# Side-chain replacements in a minibinder against an Actinomycetes nucleotidyltransferase domain protein

How can one small protein cover exposed hydrophobic side chains, hydrogen-bond to a strand's backbone and complement a scatter of negative charges? This site on a nucleotidyltransferase domain-containing protein from Actinomycetes poses all three problems to a 68-residue minibinder. None of these binders has been made or assayed; their structures and binding effects are predictions.

Target sequence: MSVSFGPVPVLTDALAGLDGVDRAYIYGSWAARYNGEPGPLPADVDVLVVGTPDADALFDLAEEASRRLRREVTMHRVSAAAWEAPTGDPFLTGVRERPLVRLNLDLDPC

Starting binder: QIDLFEVLIELVEGGPKGIYDLQDKYRGNPIFMEIYKYYRKAYRKTKKNKELLKKLMEIFIKILIKNQ

Predicted complex (target, then binder):
Amino acid sequence: MSVSFGPVPVLTDALAGLDGVDRAYIYGSWAARYNGEPGPLPADVDVLVVGTPDADALFDLAEEASRRLRREVTMHRVSAAAWEAPTGDPFLTGVRERPLVRLNLDLDPC
Amino acid sequence: QIDLFEVLIELVEGGPKGIYDLQDKYRGNPIFMEIYKYYRKAYRKTKKNKELLKKLMEIFIKILIKNQ
Repeated sequence: MSVSFGPVPVLTDALAGLDGVDRAYIYGSWAARYNGEPGPLPADVDVLVVGTPDADALFDLAEEASRRLRREVTMHRVSAAAWEAPTGDPFLTGVRERPLVRLNLDLDPC
Repeated sequence: QIDLFEVLIELVEGGPKGIYDLQDKYRGNPIFMEIYKYYRKAYRKTKKNKELLKKLMEIFIKILIKNQ
């Protein structure tokens, strides 16, 4: 049974309207719970944003999303090059090795 | 290792660009994450006053230095 609640639709809508975003994922404990791992209710929503979106716009989006969701939304912007080849980056390697929820930003469904 | 002077300058003078540049450099560093969380709280409290934000961040970072 899929879970369709606040973070996925809110973040998908917000990020779809932002230029420069190639891909986006929810990671961390929220994504783990979404994928069925048991544990306490997540306090934060961690979002990885792959691309080159404007920094001011991305920061404002995170603040607005945090208000709408009543949860801390943290945006982590990374380049496509770093995400595609994370060798030597323990953080990005760790993110890739754990559950992710890819946000559908209204790209063509191929 | 983390350069606390660099962090202060980038967060206060650079605003959101400074946040994401430091994130790129200090990903996963727990000291940076503590500073980043404080920055967001301070930003929310001072969102119309950049000079007050700078003062709050200077105080916080000085406290971090003394507690190390």

The binder's second helix lays Pro16, Ile19 and Tyr20 against target Phe59, while its Gln23 hydrogen-bonds to the backbone of target Met75 and Arg77. Binder Arg27 reaches from a loop to target Asp89. On the third helix, Tyr36 meets target Thr74, Tyr39 and Tyr43 lean on target Phe59, and Arg40 and Arg44 pair with target Glu63 and Glu72.

Each variant is built on and compared with the best design so far, and its replacements carry forward only if it outperforms that design.

1. Pro16→Ile/Ile19→Trp underperforms the starting design in silico. Ile16 reproduces proline's contacts with target Ala55, Asp56 and Phe59, but Trp19 loses isoleucine's contact with Phe59 and finds no steady substitute. Binder Tyr20 also slips off target Met75. Larger hydrophobic side chains do not automatically cover more of the target.

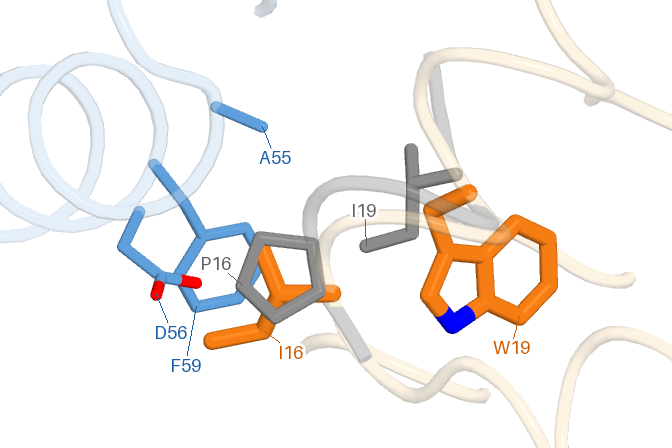
Pro16→Ile/Ile19→Trp, with old side chains in gray, new ones in orange and target Ala55, Asp56 and Phe59 in blue. Throughout, dashed lines are the polar contacts of just the one model drawn; only those that persist from model to model count as bonds in the text.

2. Arg27→Gln/Tyr36→Leu underperforms by a wide margin. Arg27 normally forms a salt bridge with target Asp89 and lies against His76, Phe91 and Leu92, while Tyr36 covers target Thr74. Losing either the charge or the ring could matter, but the variant cannot be placed reliably enough to tell.

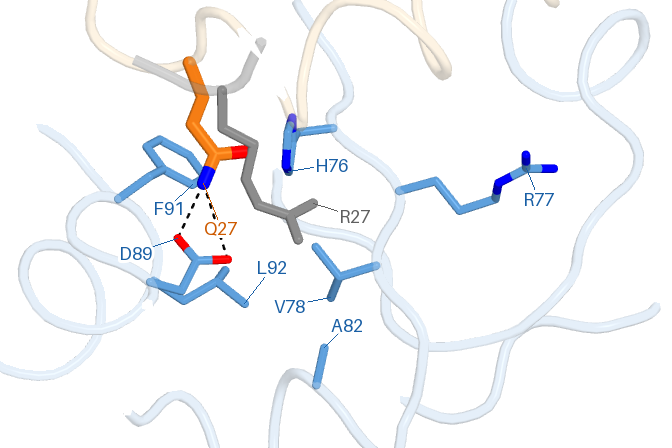
Arg27→Gln beside target His76, Asp89, Phe91 and Leu92.

3. With Arg40→Gln/Tyr43→Arg, the binder underperforms in silico. Gln40 keeps a hydrogen bond to target Thr74 but gives up those to Ser66 and the Val73 backbone, along with salt bridges to Glu63 and Glu72. Arg43 stays against target Phe59 and pairs with Glu63, apparently without making up the loss.

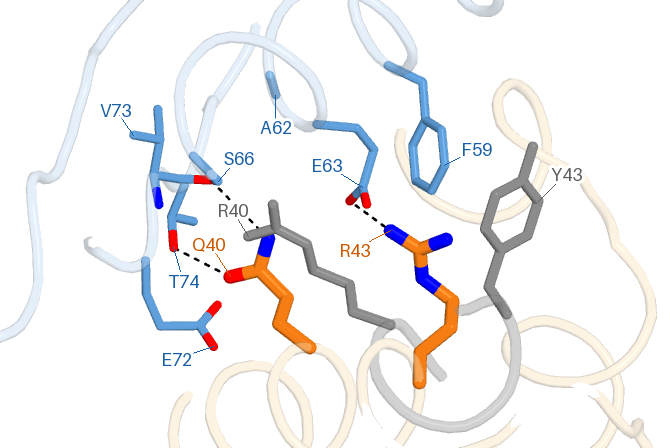
Arg40→Gln/Tyr43→Arg among target Phe59, Glu63, Glu72 and Thr74.

4. Arg27→Gln/Tyr43→Lys underperforms heavily. It removes the charge facing target Asp89 and an aromatic ring resting on target Phe59, and no trustworthy binding arrangement emerges. Gln27 is shared with variant 2, which casts suspicion on it, though neither variant isolates its effect.

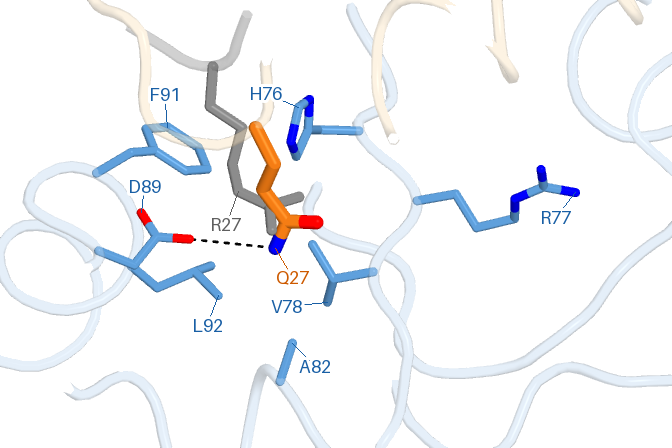
Arg27→Gln with target His76, Arg77, Asp89 and Phe91.

5. Tyr20→Trp/Gln23→His also greatly underperforms in silico. Tyr20 fits among target Ala55, Leu58, Phe59, Met75 and Arg77, and binder Gln23 bonds to the adjoining strand backbone. Bulkier rings may disturb this fit, but the modelled complex is too uncertain to show how.

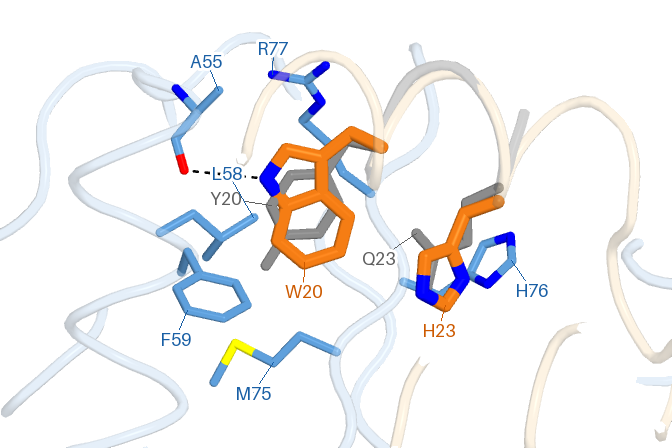
Tyr20→Trp/Gln23→His near target Leu58, Phe59, Met75, His76 and Arg77.

6. Gly28→Ser/Arg40→Lys outperforms the starting design in silico and becomes the best design so far. Ser28, like glycine, only grazes target Phe91. Lys40 retains the links to target Glu72 and Thr74, drops those to Glu63, Ser66 and Val73, and settles against Phe59. Binder Tyr20 and Tyr36 gain hydrogen bonds to the backbone of target Phe59 and Met75, respectively. A shorter cation may let the helices seat better, although serine could also contribute.

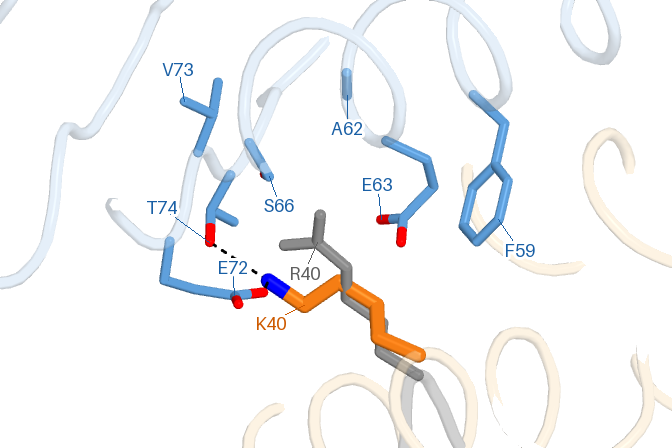
Arg40→Lys among target Phe59, Glu63, Glu72 and Thr74.

7. Gln23→Tyr/Ser28→Gly sharply underperforms this new design. Tyr23 still touches target His76 but loses glutamine's hydrogen bonds to it and to the backbone of Met75 and Arg77. Restoring Gly28 removes only a glancing contact, so the missing amide, which can both donate and accept hydrogen bonds, seems the likelier cause.

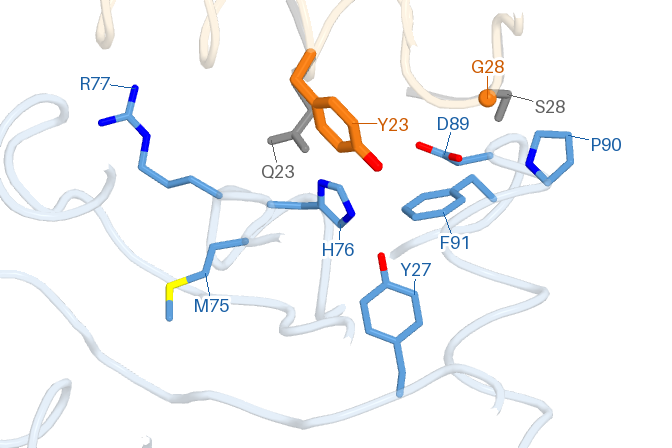
Gln23→Tyr/Ser28→Gly near target Met75, His76, Arg77 and Phe91.

8. Combining Gln23→Ala/Tyr36→His gives a binder that underperforms severely in silico. Alanine's methyl group cannot hydrogen-bond to the target strand, and His36 keeps neither of tyrosine's contacts with target Thr74 and Met75. The binder shifts position, plausibly because both attachments to the strand disappear together.

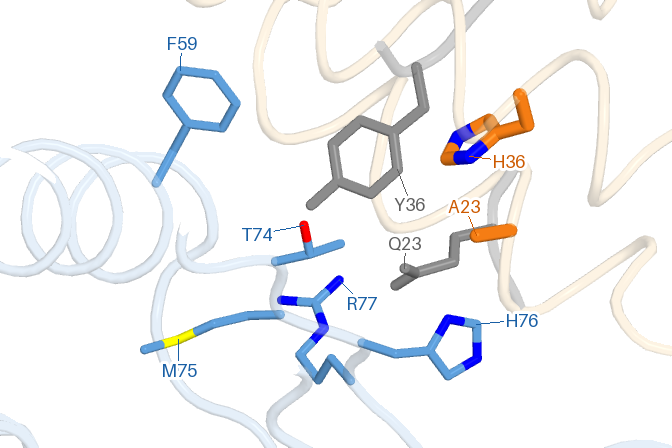
Gln23→Ala/Tyr36→His along target Thr74, Met75, His76 and Arg77.

9. Gln23→Tyr/Tyr36→Phe falls far short of the best design so far. The pair removes the amide and hydroxyl that serve as partners for the target's Met75 backbone. The binder's placement becomes uncertain, leaving no new contacts to interpret.

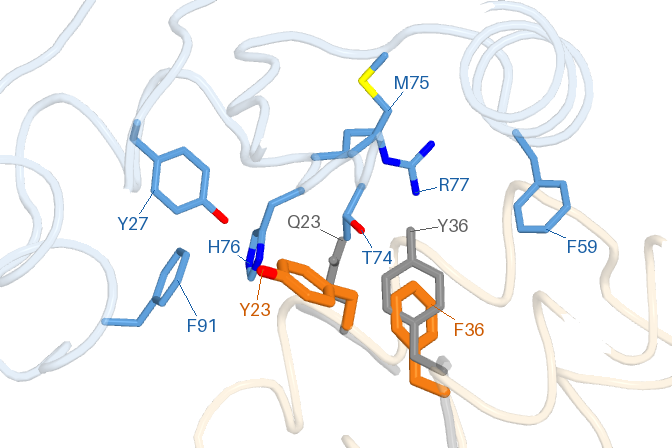
Gln23→Tyr/Tyr36→Phe laid onto the earlier design's pose, beside target Thr74, Met75 and His76.

10. In silico, Tyr36→Glu/Arg44→Tyr underperforms by a large margin. Glu36 merely brushes target Thr74 and Met75, without the backbone hydrogen bond. Tyr44 trades salt bridges with target Glu63 and Glu72 for a faint touch on Glu63. Adding an acid while removing a base probably suits this acidic surface poorly.

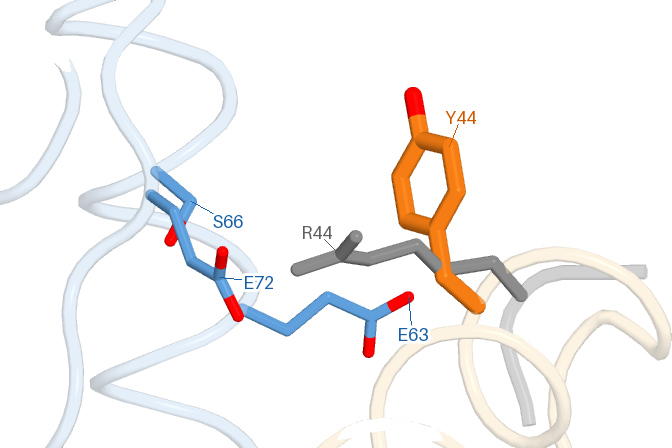
Arg44→Tyr facing target Glu63, Ser66 and Glu72.

11. Tyr36→Phe/Tyr39→Trp strongly underperforms. Both positions remain aromatic, yet Phe36 leaves target Thr74 and Met75, and Trp39 leaves target Phe59. The binder moves, and its Gln23 loses the hydrogen bond to target Met75. Aromatic character alone appears insufficient.

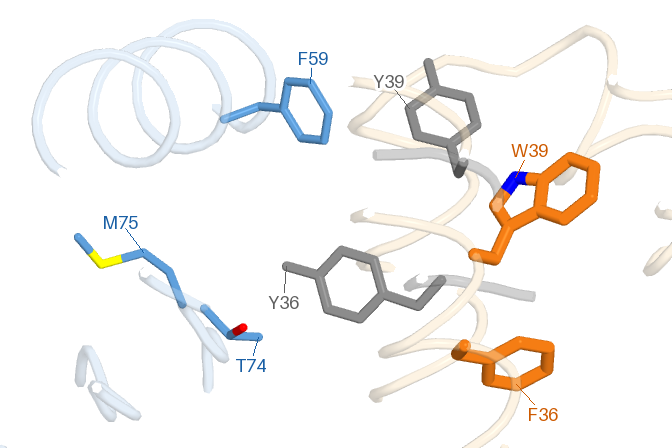
Tyr36→Phe/Tyr39→Trp with target Phe59, Thr74 and Met75.

12. The Ser28→Val/Tyr39→Arg variant underperforms heavily in silico. It puts a branched side chain in the loop near target Phe91 and swaps a ring on target Phe59 for a charged group. Either might be disruptive, but without a dependable model of the complex the cause stays open.

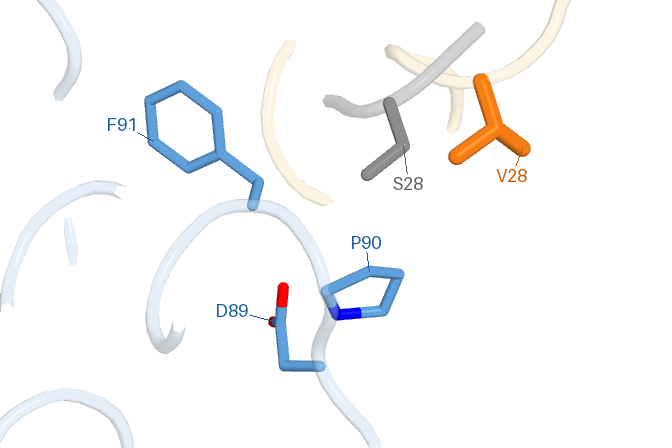
Ser28→Val laid onto the earlier design's pose, near target Asp89, Pro90 and Phe91.

13. Tyr20→Phe/Tyr39→Phe outperforms the best design so far in silico, and both replacements carry forward. Phe20 keeps tyrosine's packing against target Ala55, Leu58, Phe59, Met75 and Arg77, losing the hydrogen bond to the Phe59 backbone. Phe39 remains on target Phe59. These contacts do not explain the gain; perhaps rings without hydroxyls shed water more easily on this hydrophobic patch.

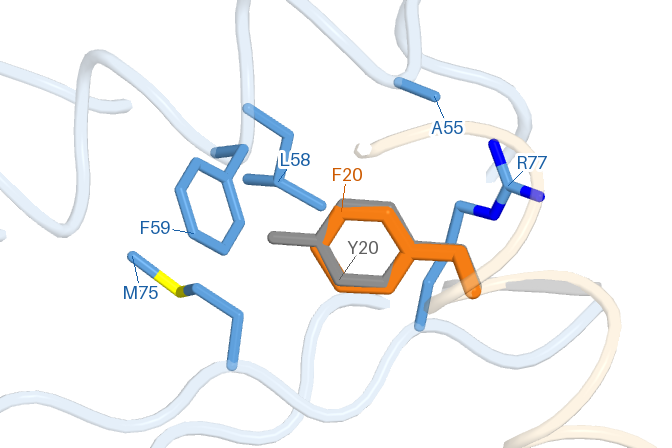
Tyr20→Phe among target Ala55, Leu58, Phe59, Met75 and Arg77.

14. Against that updated design, Tyr36→Phe/Lys40→Gln underperforms. Phe36 has no stable target contact. Gln40 takes over hydrogen bonding to the target's Met75 backbone but lacks lysine's salt bridge to Glu72. The binder shifts, and its Phe20 and Gln23 both release target Arg77.

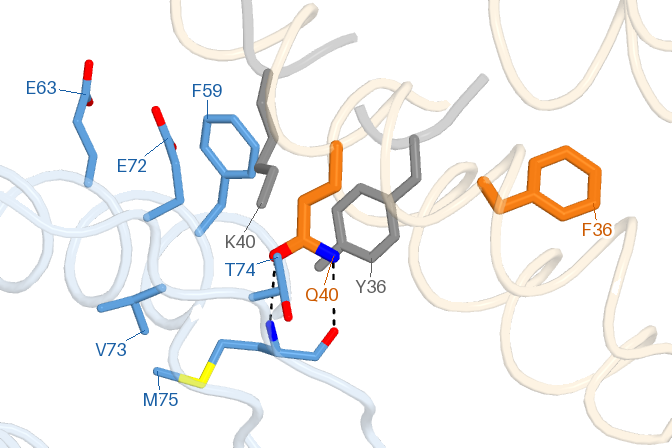
Tyr36→Phe/Lys40→Gln near target Phe59, Glu72, Thr74 and Met75.

15. Tyr36→Phe/Glu51→Lys greatly underperforms in silico. Position 51, on the binder's fourth helix, has no steady target contact with either charge. Phe36 again loses target Thr74 and Met75, while binder Lys40 loses its hydrogen bond to target Thr74. This points toward the missing hydroxyl, although a distant charge effect remains possible.

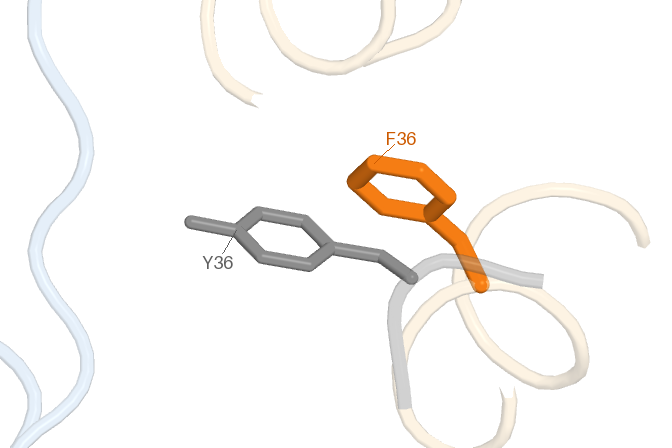
Tyr36→Phe with the old binder laid onto the new pose and no target residue close enough to draw.

16. Tyr36→Phe/Lys54→Arg likewise underperforms by a wide margin. The fourth-helix replacement preserves charge at a position without steady target contact. Phe36 disengages, the binder shifts, and its Phe20 and Gln23 lose target Met75. Repeated losses with different partner replacements suggest that the Tyr36 hydroxyl helps hold the interface in register.

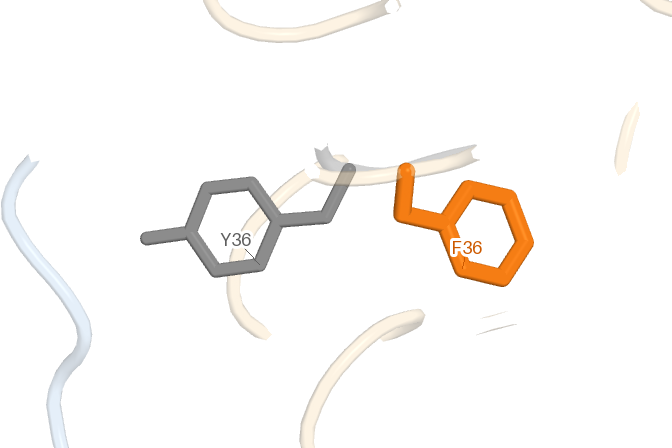
Tyr36→Phe, with the old binder overlaid on the new pose and the target too distant to show.

The best design overall is variant 13, carrying Tyr20→Phe/Gly28→Ser/Tyr39→Phe/Arg40→Lys. It far outperforms the starting binder in silico, and its interface is predicted with confidence.

Final binder: QIDLFEVLIELVEGGPKGIFDLQDKYRSNPIFMEIYKYFKKAYRKTKKNKELLKKLMEIFIKILIKNQ

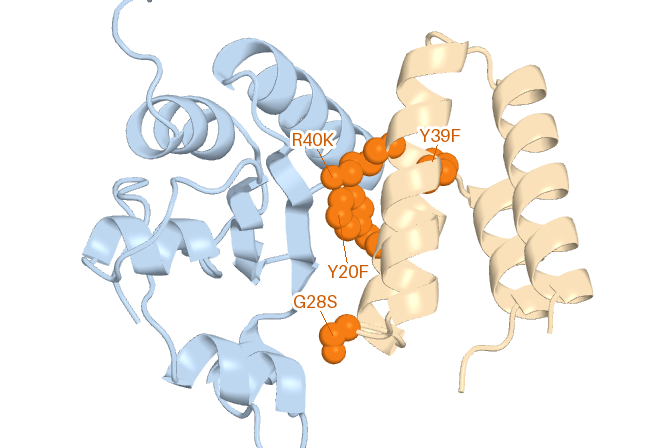
The whole final complex, with the target pale blue, the binder pale orange and side chains that differ from the start as orange spheres.

Around target Phe59, the predictions favor a nonpolar cover built from binder Pro16, Phe20, Phe39 and the ring of Tyr43. Along the target strand from Thr74 to Arg77, they favor precise hydrogen bonding by binder Gln23 and Tyr36. Removing a tyrosine hydroxyl therefore depends on context: it helps at binder positions 20 and 39 taken together, but accompanies a loss every time at 36.

The predictions also favor positive charge opposite the target's acids: binder Arg27 at Asp89, Lys40 at Glu72, and Arg44 at Glu63 and Glu72. The final model adds salt bridges from binder Lys48 to target Asp60 and from binder Asp21 to target Arg77.

Because replacements come in pairs, single-position lessons remain inferences. With that caution, the predictions argue against tryptophan at binder positions 19, 20 and 39, neutral residues at 27, 40 and 44, and giving up either the Gln23 amide or the Tyr36 hydroxyl.